# Design review: a minibinder against a DUF2958 domain-containing protein

The target is a DUF2958 domain-containing protein.

Target sequence: MTLFFEDEYDQLLENGRNFNEASDDKPVVKLFMTNTNCCWLISEINPEYPEIAFGLCDLGMGFPELGFVDLNELRQARGFFRVLCRDENFEGAYPISVYAEAARNAQRIVTDEASLKEAAIKLKIS

Starting binder sequence: QIPLTPRYEISLKGGRLRIHVSFIDDNGNSVSFTLDFDEDYEPEEVRDALEYAEAEAEKILASQ

Computed backbone of the complex, before any changes:
């Protein structure tokens, strides 16, 4: 049982009501792993299979991507000097597609307003 | 450089350590994290994680 998961669980489940269909929810939770370059923005959890989440995944290789995240694998990746952290200061302000576009431009997850505004403008044009 | 002031809330349930930490600057701005350790944590790993979180807090506060 992880505290951060319980605190935001209901919102993630609500976002995931139609988990297998396209939706563009705001991310709810920002996670990172200490001593790695890994970061995740999670927007949905599958209510029928809650170990499976959806979000923006950055594994520190310059290719942040939207995708499914197995939360059990994420917890199993904890270990020697690798601690899973929830960034309590994160508040999703844009749909996750905007975060994905901003991350593609920066080759890493970014959350600053200037990057997000630029990404939002680009998505409206295309 | 002036270090941030930490505030801790520590929970240990079923051998799982969780730390809520807030880092507060001289102006009263705060940055907070929840750290979720595995069952086999060592004291030096706790210290390392808290130092990592403080560095992240400094980056966040510097961007304001």
């Amino acid at each position: 049982m992880t505290l951060f998961f319980e605190d935001e669980y209901d919102q993630l489940l609500e976002n995931g009501r139609n988990f297998n269909e396209a939706s563009d929810d705001k991310p709810v939770v920002k996670l990172f792993m200490t001593n790695t370059n890994c970061c995740w923005l999670i927007s949905e959890i599958n209510p029928e299979y809650p170990e499976i989440a959806f979000g923006l995944c950055d594994l520190g290789m310059g290719f942040p991507e939207l995708g499914f995240v197995d939360l059990n694998e994420l917890r199993q990746a904890r270990g020697f000097f690798r601690v899973l952290c929830r960034d309590e200061n994160f508040e999703g302000a844009y749909p996750i597609s905007v975060y994905a576009e901003a991350a593609r431009n920066a080759q890493r997850i970014v959350t600053d307003e200037a990057s997000l505004k630029e990404a939002a403008i680009k998505l409206k044009i295309s | 450089q002036i270090p941030l002031t930490p505030r801790y809330e520590i929970s240990l349930k079923g051998g799982r350590l969780r730390i809520h930490v807030s880092f507060i600057d001289d102006n009263g701005n705060s940055v907070s994290f929840t750290l979720d350790f595995d069952e086999d944590y060592e004291p030096e790993e706790v210290r390392d994680a808290l130092e990592y979180a403080e560095a992240e807090a400094e980056k966040i506060l510097a961007s304001q």

All structures and outcomes described here are computed predictions about the binding interface, not measurements.

## Round 1

The mutation is R to K at position 18, on the binder's second strand. The starting design, which serves as the first template, has no reliable placement on the target, so R18 has no contacts to report. The change is expected to make little difference, and the template stays. K18 hydrogen-bonds to the backbone of target T2, but exchanging one long, positive side chain for another probably offers little that is new.

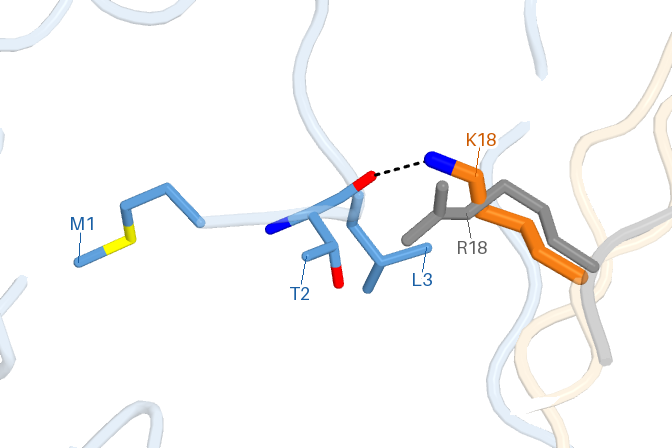
R to K at position 18 near target M1, T2 and L3, with the old side chain in gray, the new one in orange and target residues in blue. Throughout, dashed lines are the polar contacts of just the one model drawn; a bond that most other predictions lack is treated as absent in the text.

## Round 2

This round pairs D to W at position 36, on the third strand, with Y to Q at position 52, on the helix. Neither old residue has defined contacts. By the model, the variant is about as likely to bind as the template, and it is set aside. It still has no settled position on the target, so contacts cannot explain either mutation.

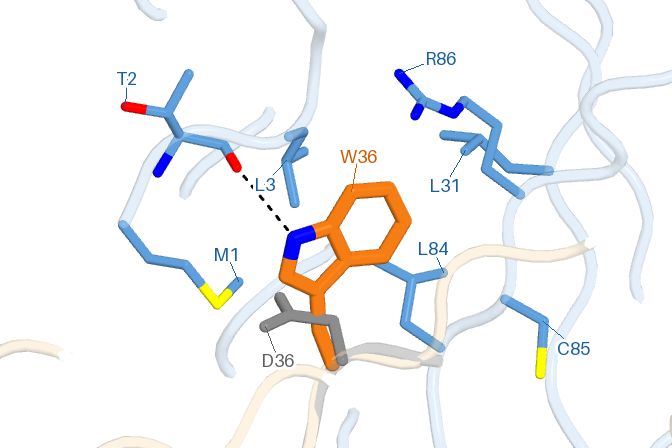
D to W at position 36, with target L3, L84, C85 and R86.

## Round 3

The mutation is D to L at position 38, in the loop after the third strand, where the aspartate has no established partner. It is expected neither to help nor to hurt much, and the template is unchanged. L38 rests against target R78 and G79, a loop contact that seems insufficient by itself.

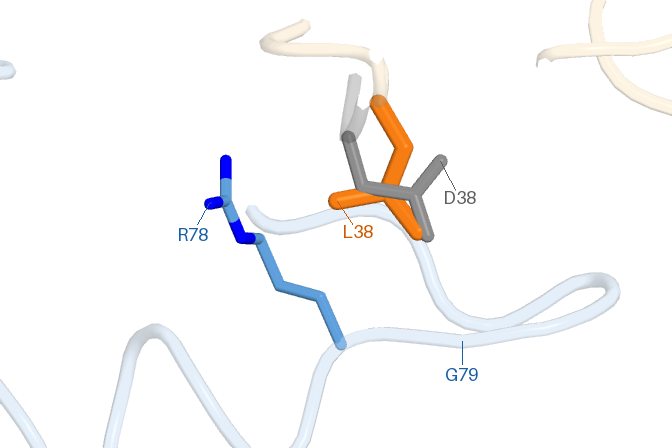
D to L at position 38, beside target R78 and G79.

## Round 4

Next comes D to F at position 36, on the third strand, replacing an aspartate without defined contacts. This is expected to help, and the variant becomes the template.

F36 packs against target L3, L84 and R86. Its backbone hydrogen-bonds to target R78 and to the backbone of target L84, the latter in the manner of paired strands. The phenyl ring probably suits the two leucines and the aliphatic stretch of the arginine better than a short, charged side chain does, helping to hold the strand in place.

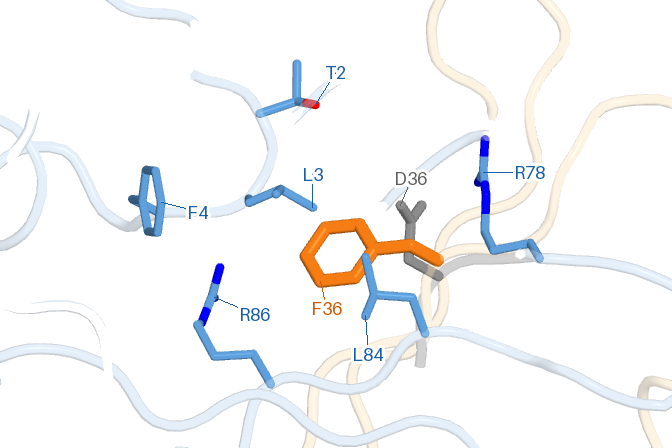
D to F at position 36, with target L3, R78, L84 and R86.

## Round 5

Two mutations come together: V to T at position 31, on the third strand, and E to K at position 44, on the helix. V31 packs against target N89, while E44 only grazes target F81. The pair is expected to hurt badly and is dropped. The binder can no longer be placed reliably. Those modest contacts do not explain so large a loss, and neither mutation is isolated.

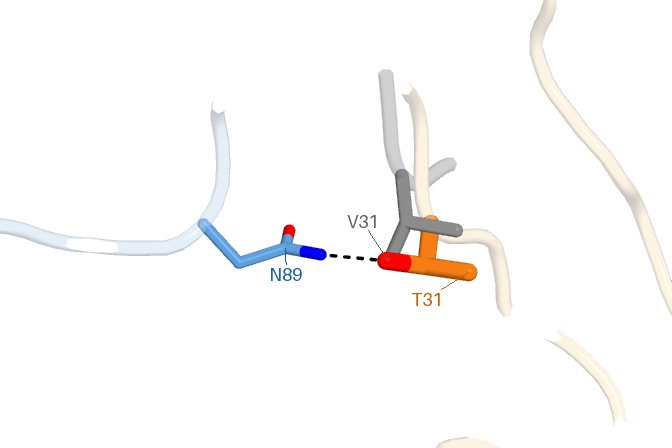
V to T at position 31, beside target N89.

## Round 6

The mutation is Y to D at position 52, where the helix presents its tyrosine to target F32, T34 and N35. By the model, binding becomes much less likely, so the template keeps Y52. The variant has no dependable binding position. In this template, the ring probably supplies packing that a short aspartate cannot replace without other changes.

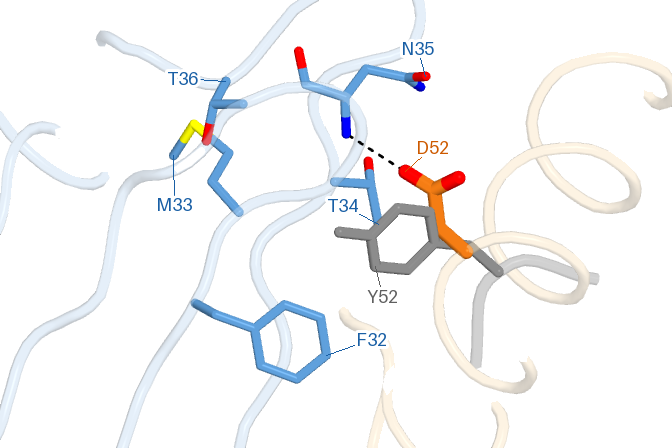
Y to D at position 52, with target residues F32 through T36.

## Round 7

This round combines H to R at position 20, on the second strand, with E to I at position 44, on the helix. H20 hydrogen-bonds to target E88, and E44 lies at the fringe of target F81. Together the mutations are expected to help, and both enter the template.

R20 packs against target E88 and forms a salt bridge with it, while I44 sits against target F81. A hydrogen bond from the backbone of binder T34 to target E88 is lost. Charge pairing and hydrophobic packing are both plausible sources of the gain, and their shares cannot be separated.

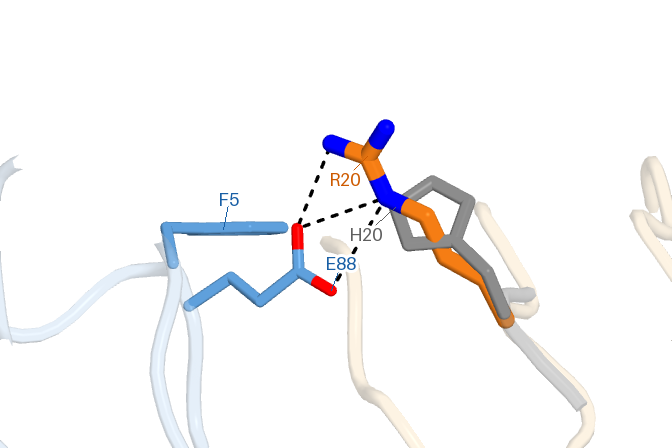
H to R at position 20, with target F5 and E88.

## Round 8

The mutations are F to Y at position 33, on the third strand, and E to R at position 56, on the helix. Both old residues pack against target F32, and F33 also meets target D87. The model makes this variant far less likely to bind, and it is not kept.

The new residues retain that packing, but R56 lies close to the like charge of target K30. Elsewhere, binder F36 loses its packing with target L84, and binder F37 and D38 lose contacts with target R78. Repulsion may shift the binder enough to loosen these other parts of the interface.

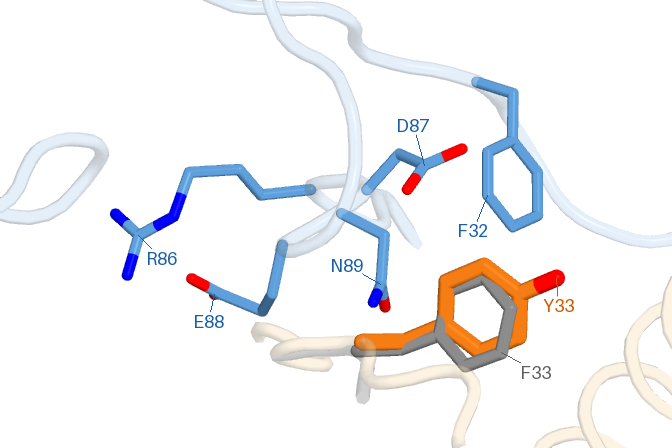
F to Y at position 33, with target F32 and R86 through N89.

## Round 9

Here F to Y at position 33 accompanies Y to D at position 52. In the template, F33 contacts target F32 and D87, and Y52 contacts target F32, T34 and N35. The combination is expected to hurt greatly, leaving the template as it is. No trustworthy complex emerges. As in round 6, removing the ring at 52 may be enough to account for this, and Y33 does not compensate.

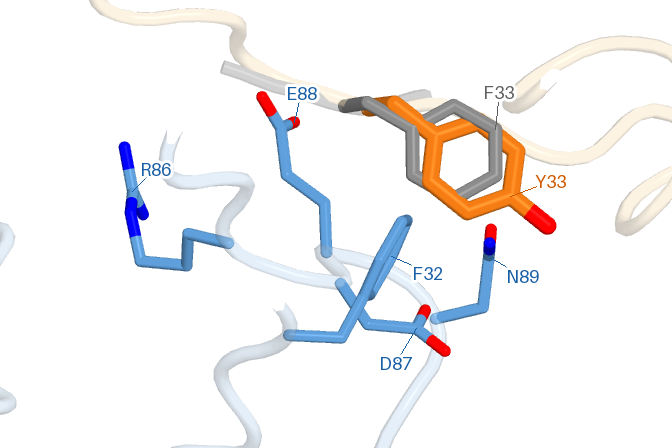
F to Y at position 33, near target F32, D87 and E88.

## Round 10

Four mutations are made: R to I at position 20, F to E at position 36, A to E at position 49 and Y to W at position 52. R20 forms the salt bridge with target E88, and F36 packs against target L3, L84 and R86. On the helix, A49 touches target V83, and Y52 covers target F32, T34 and N35.

Binding is much less likely, by the model, and all four are discarded. The binder loses its defined placement. Removing a salt bridge while putting charges at nonpolar contacts is a plausible cause, though no single mutation can be blamed.

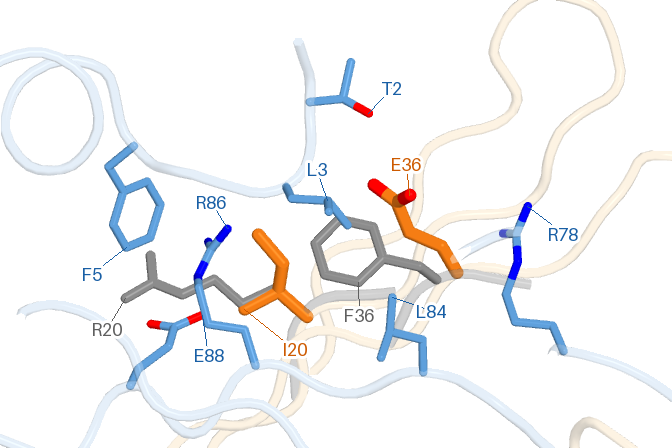
F to E at position 36 and R to I at position 20, with the variant laid onto the template's pose near target L3, L84, R86 and E88.

## Round 11

This round makes K to E at position 13, on the first strand, and S to T at position 32, on the third. K13 has no consistent target contact. S32 packs against target E88 and uses its backbone to hydrogen-bond with target E88 and N89. The variant is more likely to bind, by the model, and becomes the template.

E13 packs against target M1 and hydrogen-bonds to both the side chain and the backbone of target T2. T32 keeps the serine's contacts, and binder D38 gains a salt bridge with target R78. The new hold on the target's N-terminus may explain the gain, although threonine's preference for strands could also contribute.

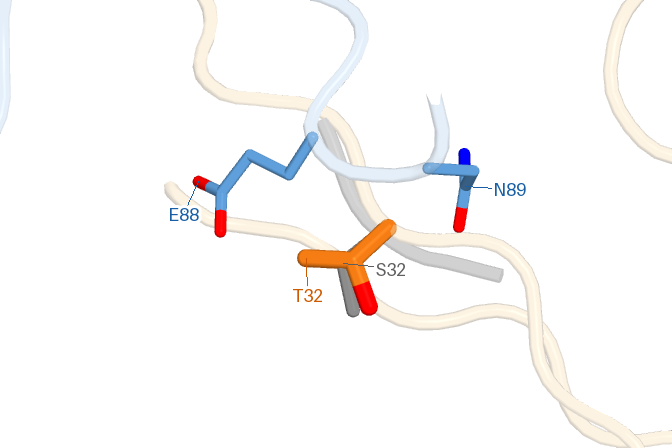
S to T at position 32, beside target E88 and N89.

## Round 12

The mutation is S to R at position 30, on the third strand, where the serine just brushes target N89. It is expected to hurt severely, so S30 stays. R30 makes the same marginal contact, and the contacts offer no explanation for the loss.

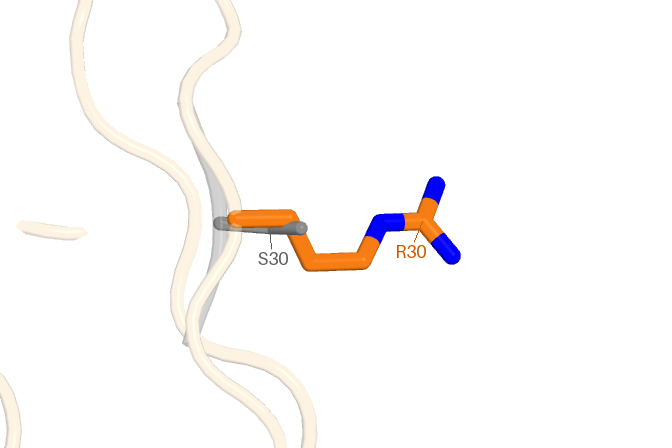
S to R at position 30, with no target residue close enough to be drawn.

## Round 13

This round combines F to Y at position 33, D to L at position 38, Y to D at position 52 and E to R at position 56. F33 packs against target F32 and D87, and D38 forms a salt bridge with target R78. Y52 lies against target F32, T34 and N35 and hydrogen-bonds to the backbone of target T36. E56 also touches target F32.

The set is expected to help, and all four mutations pass into the template.

Y33 keeps the same partners, while L38 packs against target Q76 and R78. D52 contacts target T34 and N35, hydrogen-bonding to the latter's backbone. R56 packs against target F32 and hydrogen-bonds to the backbones of target M33 and T36. Binder S30, F36 and D40 gain contacts with target N89, C85 and R78, respectively, while binder R16 and V31 lose packing with target M1 and N89.

None of these mutations improved an earlier template. Perhaps the smaller D52 lets R56 reach the target backbone and also offsets its charge. That pair is not isolated, however, and L38 or the mutations from round 11 may matter too.

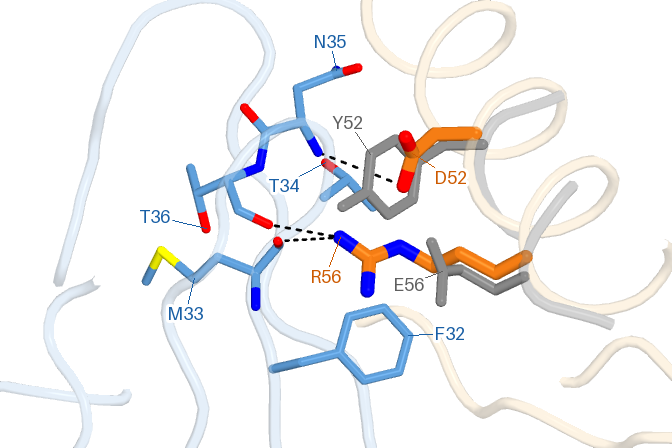
Y to D at position 52 and E to R at position 56, with target residues F32 through T36.

## Round 14

The mutations are F to M at position 36 and A to E at position 49. F36 now packs against target M1, L3, L84, C85 and R86, and A49 against target V83. By the model, this pair leaves the design far less likely to bind, and it is rejected. The variant finds no reliable position on the target. Flexible methionine may fill the ring's site poorly, or glutamate may be too large and polar beside the valine, or both.

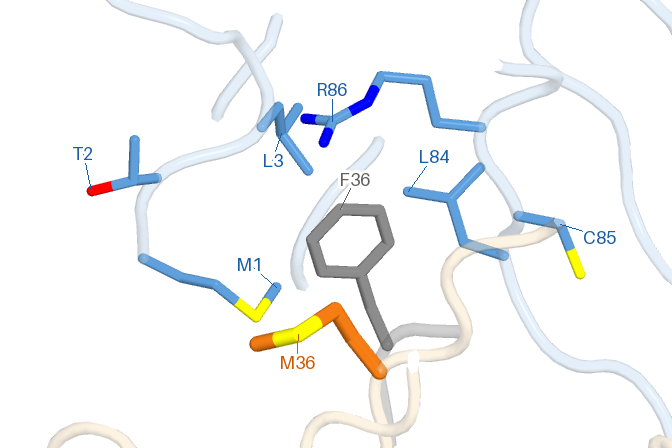
F to M at position 36, with the variant laid onto the template's pose near target M1, L3, L84, C85 and R86.

## Round 15

Here S to R at position 30 is paired with D to S at position 48, on the helix. The S30 backbone hydrogen-bonds to target N89, while D48 hydrogen-bonds to target N35 and packs against target F81. The mutations are expected to hurt substantially, and neither is retained.

S48 keeps the aspartate's contacts, but R30 only skims target N89. Binder E13, D40 and E45 lose hydrogen bonds with target T2, R78 and F81, respectively, although some packing appears elsewhere. Round 12 makes R30 the likelier cause without clearing S48.

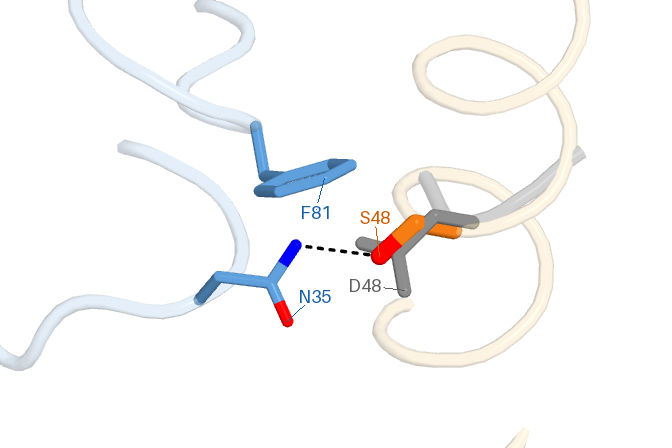
D to S at position 48, with target N35 and F81.

## Round 16

This round makes L to E at position 35, on the third strand, and D to Y at position 52. L35 packs against target C85, and D52 contacts target T34 and N35, with a hydrogen bond to the latter's backbone. The model rates binding as much less likely, so the template stands. No well-defined complex remains. A charge beside target C85 may be unfavorable, and the restored tyrosine may crowd binder R56, but the effects cannot be separated.

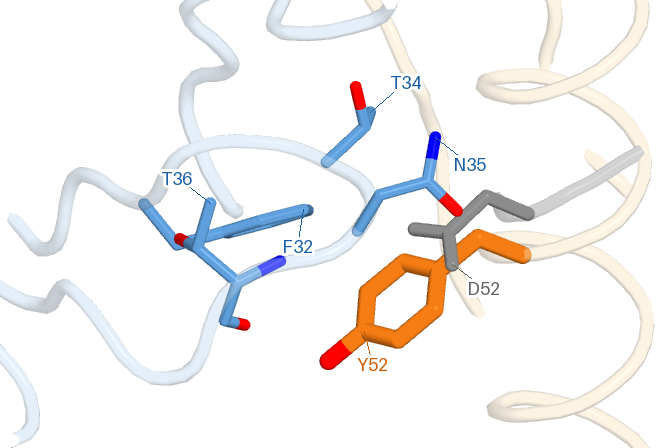
D to Y at position 52, with the variant laid onto the template's pose near target F32, T34, N35 and T36.

## Round 17

The mutations are R to Q at position 16, L to V at position 35, D to E at position 48 and A to K at position 49. R16, on the second strand, grazes target M1 and R75. L35 contacts target C85, D48 meets target N35 and F81, and A49 touches target V83.

Together they are expected to hurt badly, and none is carried forward. The binder sits differently, with Q16 brushing target R82 and the other new residues making no lasting contact. Longer side chains at 48 and 49 may displace the helix, though the strand mutations could also contribute.

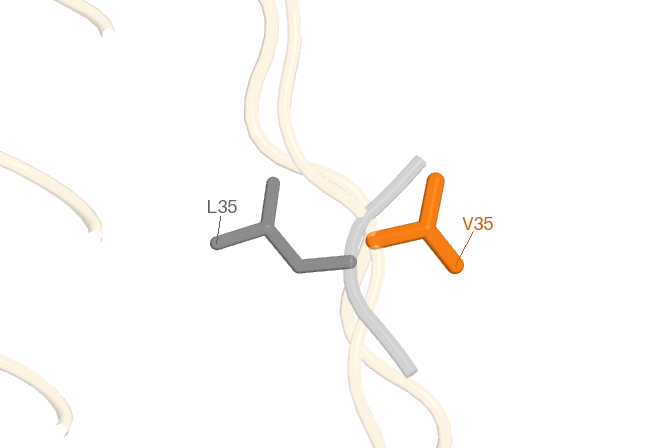
L to V at position 35, with the old binder laid onto the new pose and no target residue close enough to be drawn.

## Round 18

Two starting residues return, through F to D at position 36 and I to E at position 44. F36 occupies the patch around target L3 and L84, and I44 lies against target F81. The result is far less likely to bind, by the model, and the template is kept.

D36 preserves the backbone pairing with target L84 but packs only against target L3. E44 still touches target F81. Binder E13 loses its hydrogen bonds to target T2, and binder D40 its backbone bond to target R78. Read with round 4, this suggests that strand pairing needs the support of side-chain packing at 36.

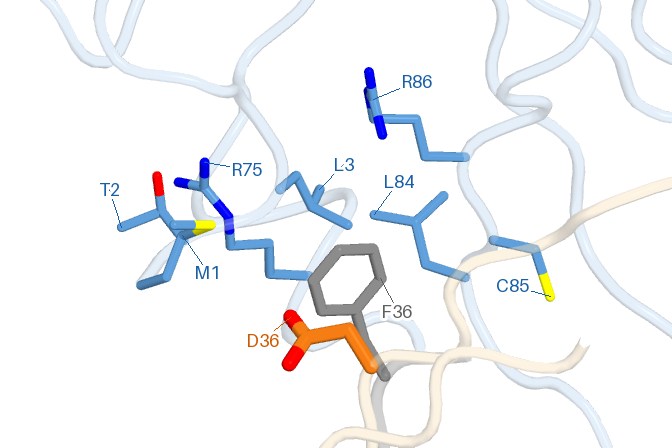
F to D at position 36, with target M1, L3, L84, C85 and R86.

## Round 19

The mutations are Y to Q at position 41, in the loop before the helix, and D to T at position 48. Y41 packs against target R78, R82 and V83 and hydrogen-bonds to the backbone of target R82. D48 contacts target N35 and F81. The pair is expected to hurt and is not adopted.

Q41 has no stable contact, and T48 keeps target F81 but loses the hydrogen bond to target N35. Binder D40 and E45 lose polar contacts with target R78, and packing shifts around target T34, V83 and C85. The tyrosine may help organize the target's loop, although the change at 48 could share the blame.

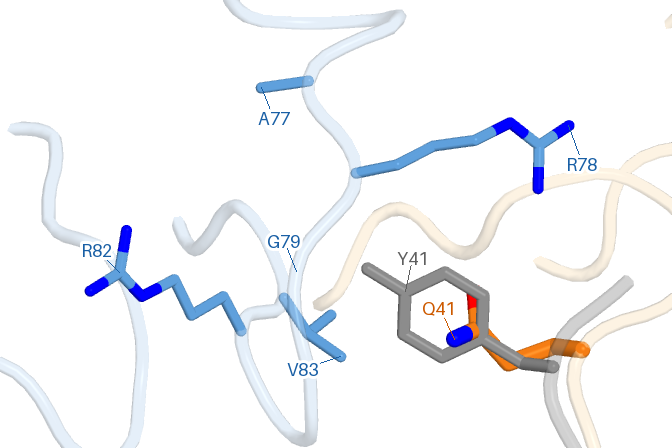
Y to Q at position 41, with target R78, G79, R82 and V83.

## The resulting design and what the target favors

The best design is the template from round 13, which is far more likely to bind than the start, by the model. It carries the mutations from rounds 4, 7, 11 and 13.

Final binder sequence: QIPLTPRYEISLEGGRLRIRVSFIDDNGNSVTYTLFFLEDYEPIEVRDALEDAEARAEKILASQ

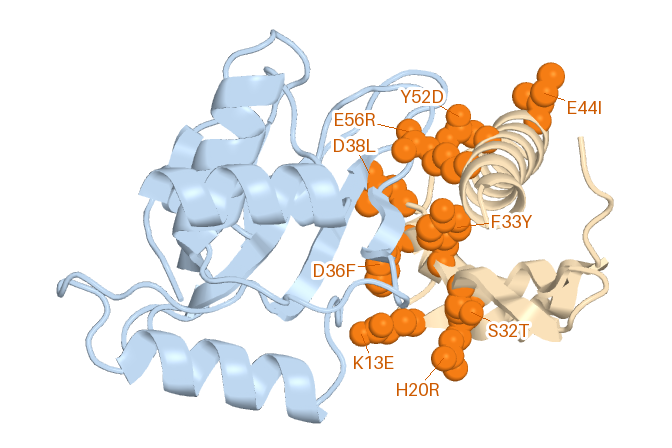
The whole final complex, with the target in pale blue, the binder in pale orange and side chains that differ from the start as orange spheres.

The predictions favor a binder strand whose positions 32, 34 and 36 pair with the backbone of target E88, R86 and L84. Phenylalanine at 36 is the best-supported choice, since it is the only mutation expected to help when made alone. Nearby, the favored design places an aromatic residue at 33 against target F32, leucine at 35 against target C85 and phenylalanine at 37 against target V83.

Along the target's loop from R78 to V83, the predictions favor packing from binder L38, Y41, I44 and a small A49, with acidic D40 and E45 pairing with target R78. Polar contacts complete the interface: binder E13 and R18 with target T2, R20 with target E88, and D48 with target N35. Binder D52 and R56 are favored only in combination, alongside Y33 and L38, so these four are best kept together. Most of these preferences rest on grouped mutations or on modelled contacts alone.

The predictions disfavor arginine at 30, aspartate at 52 without its accompanying changes, and variants that remove the rings at 36 or 41 or put charges at the nonpolar positions 35, 36 and 49.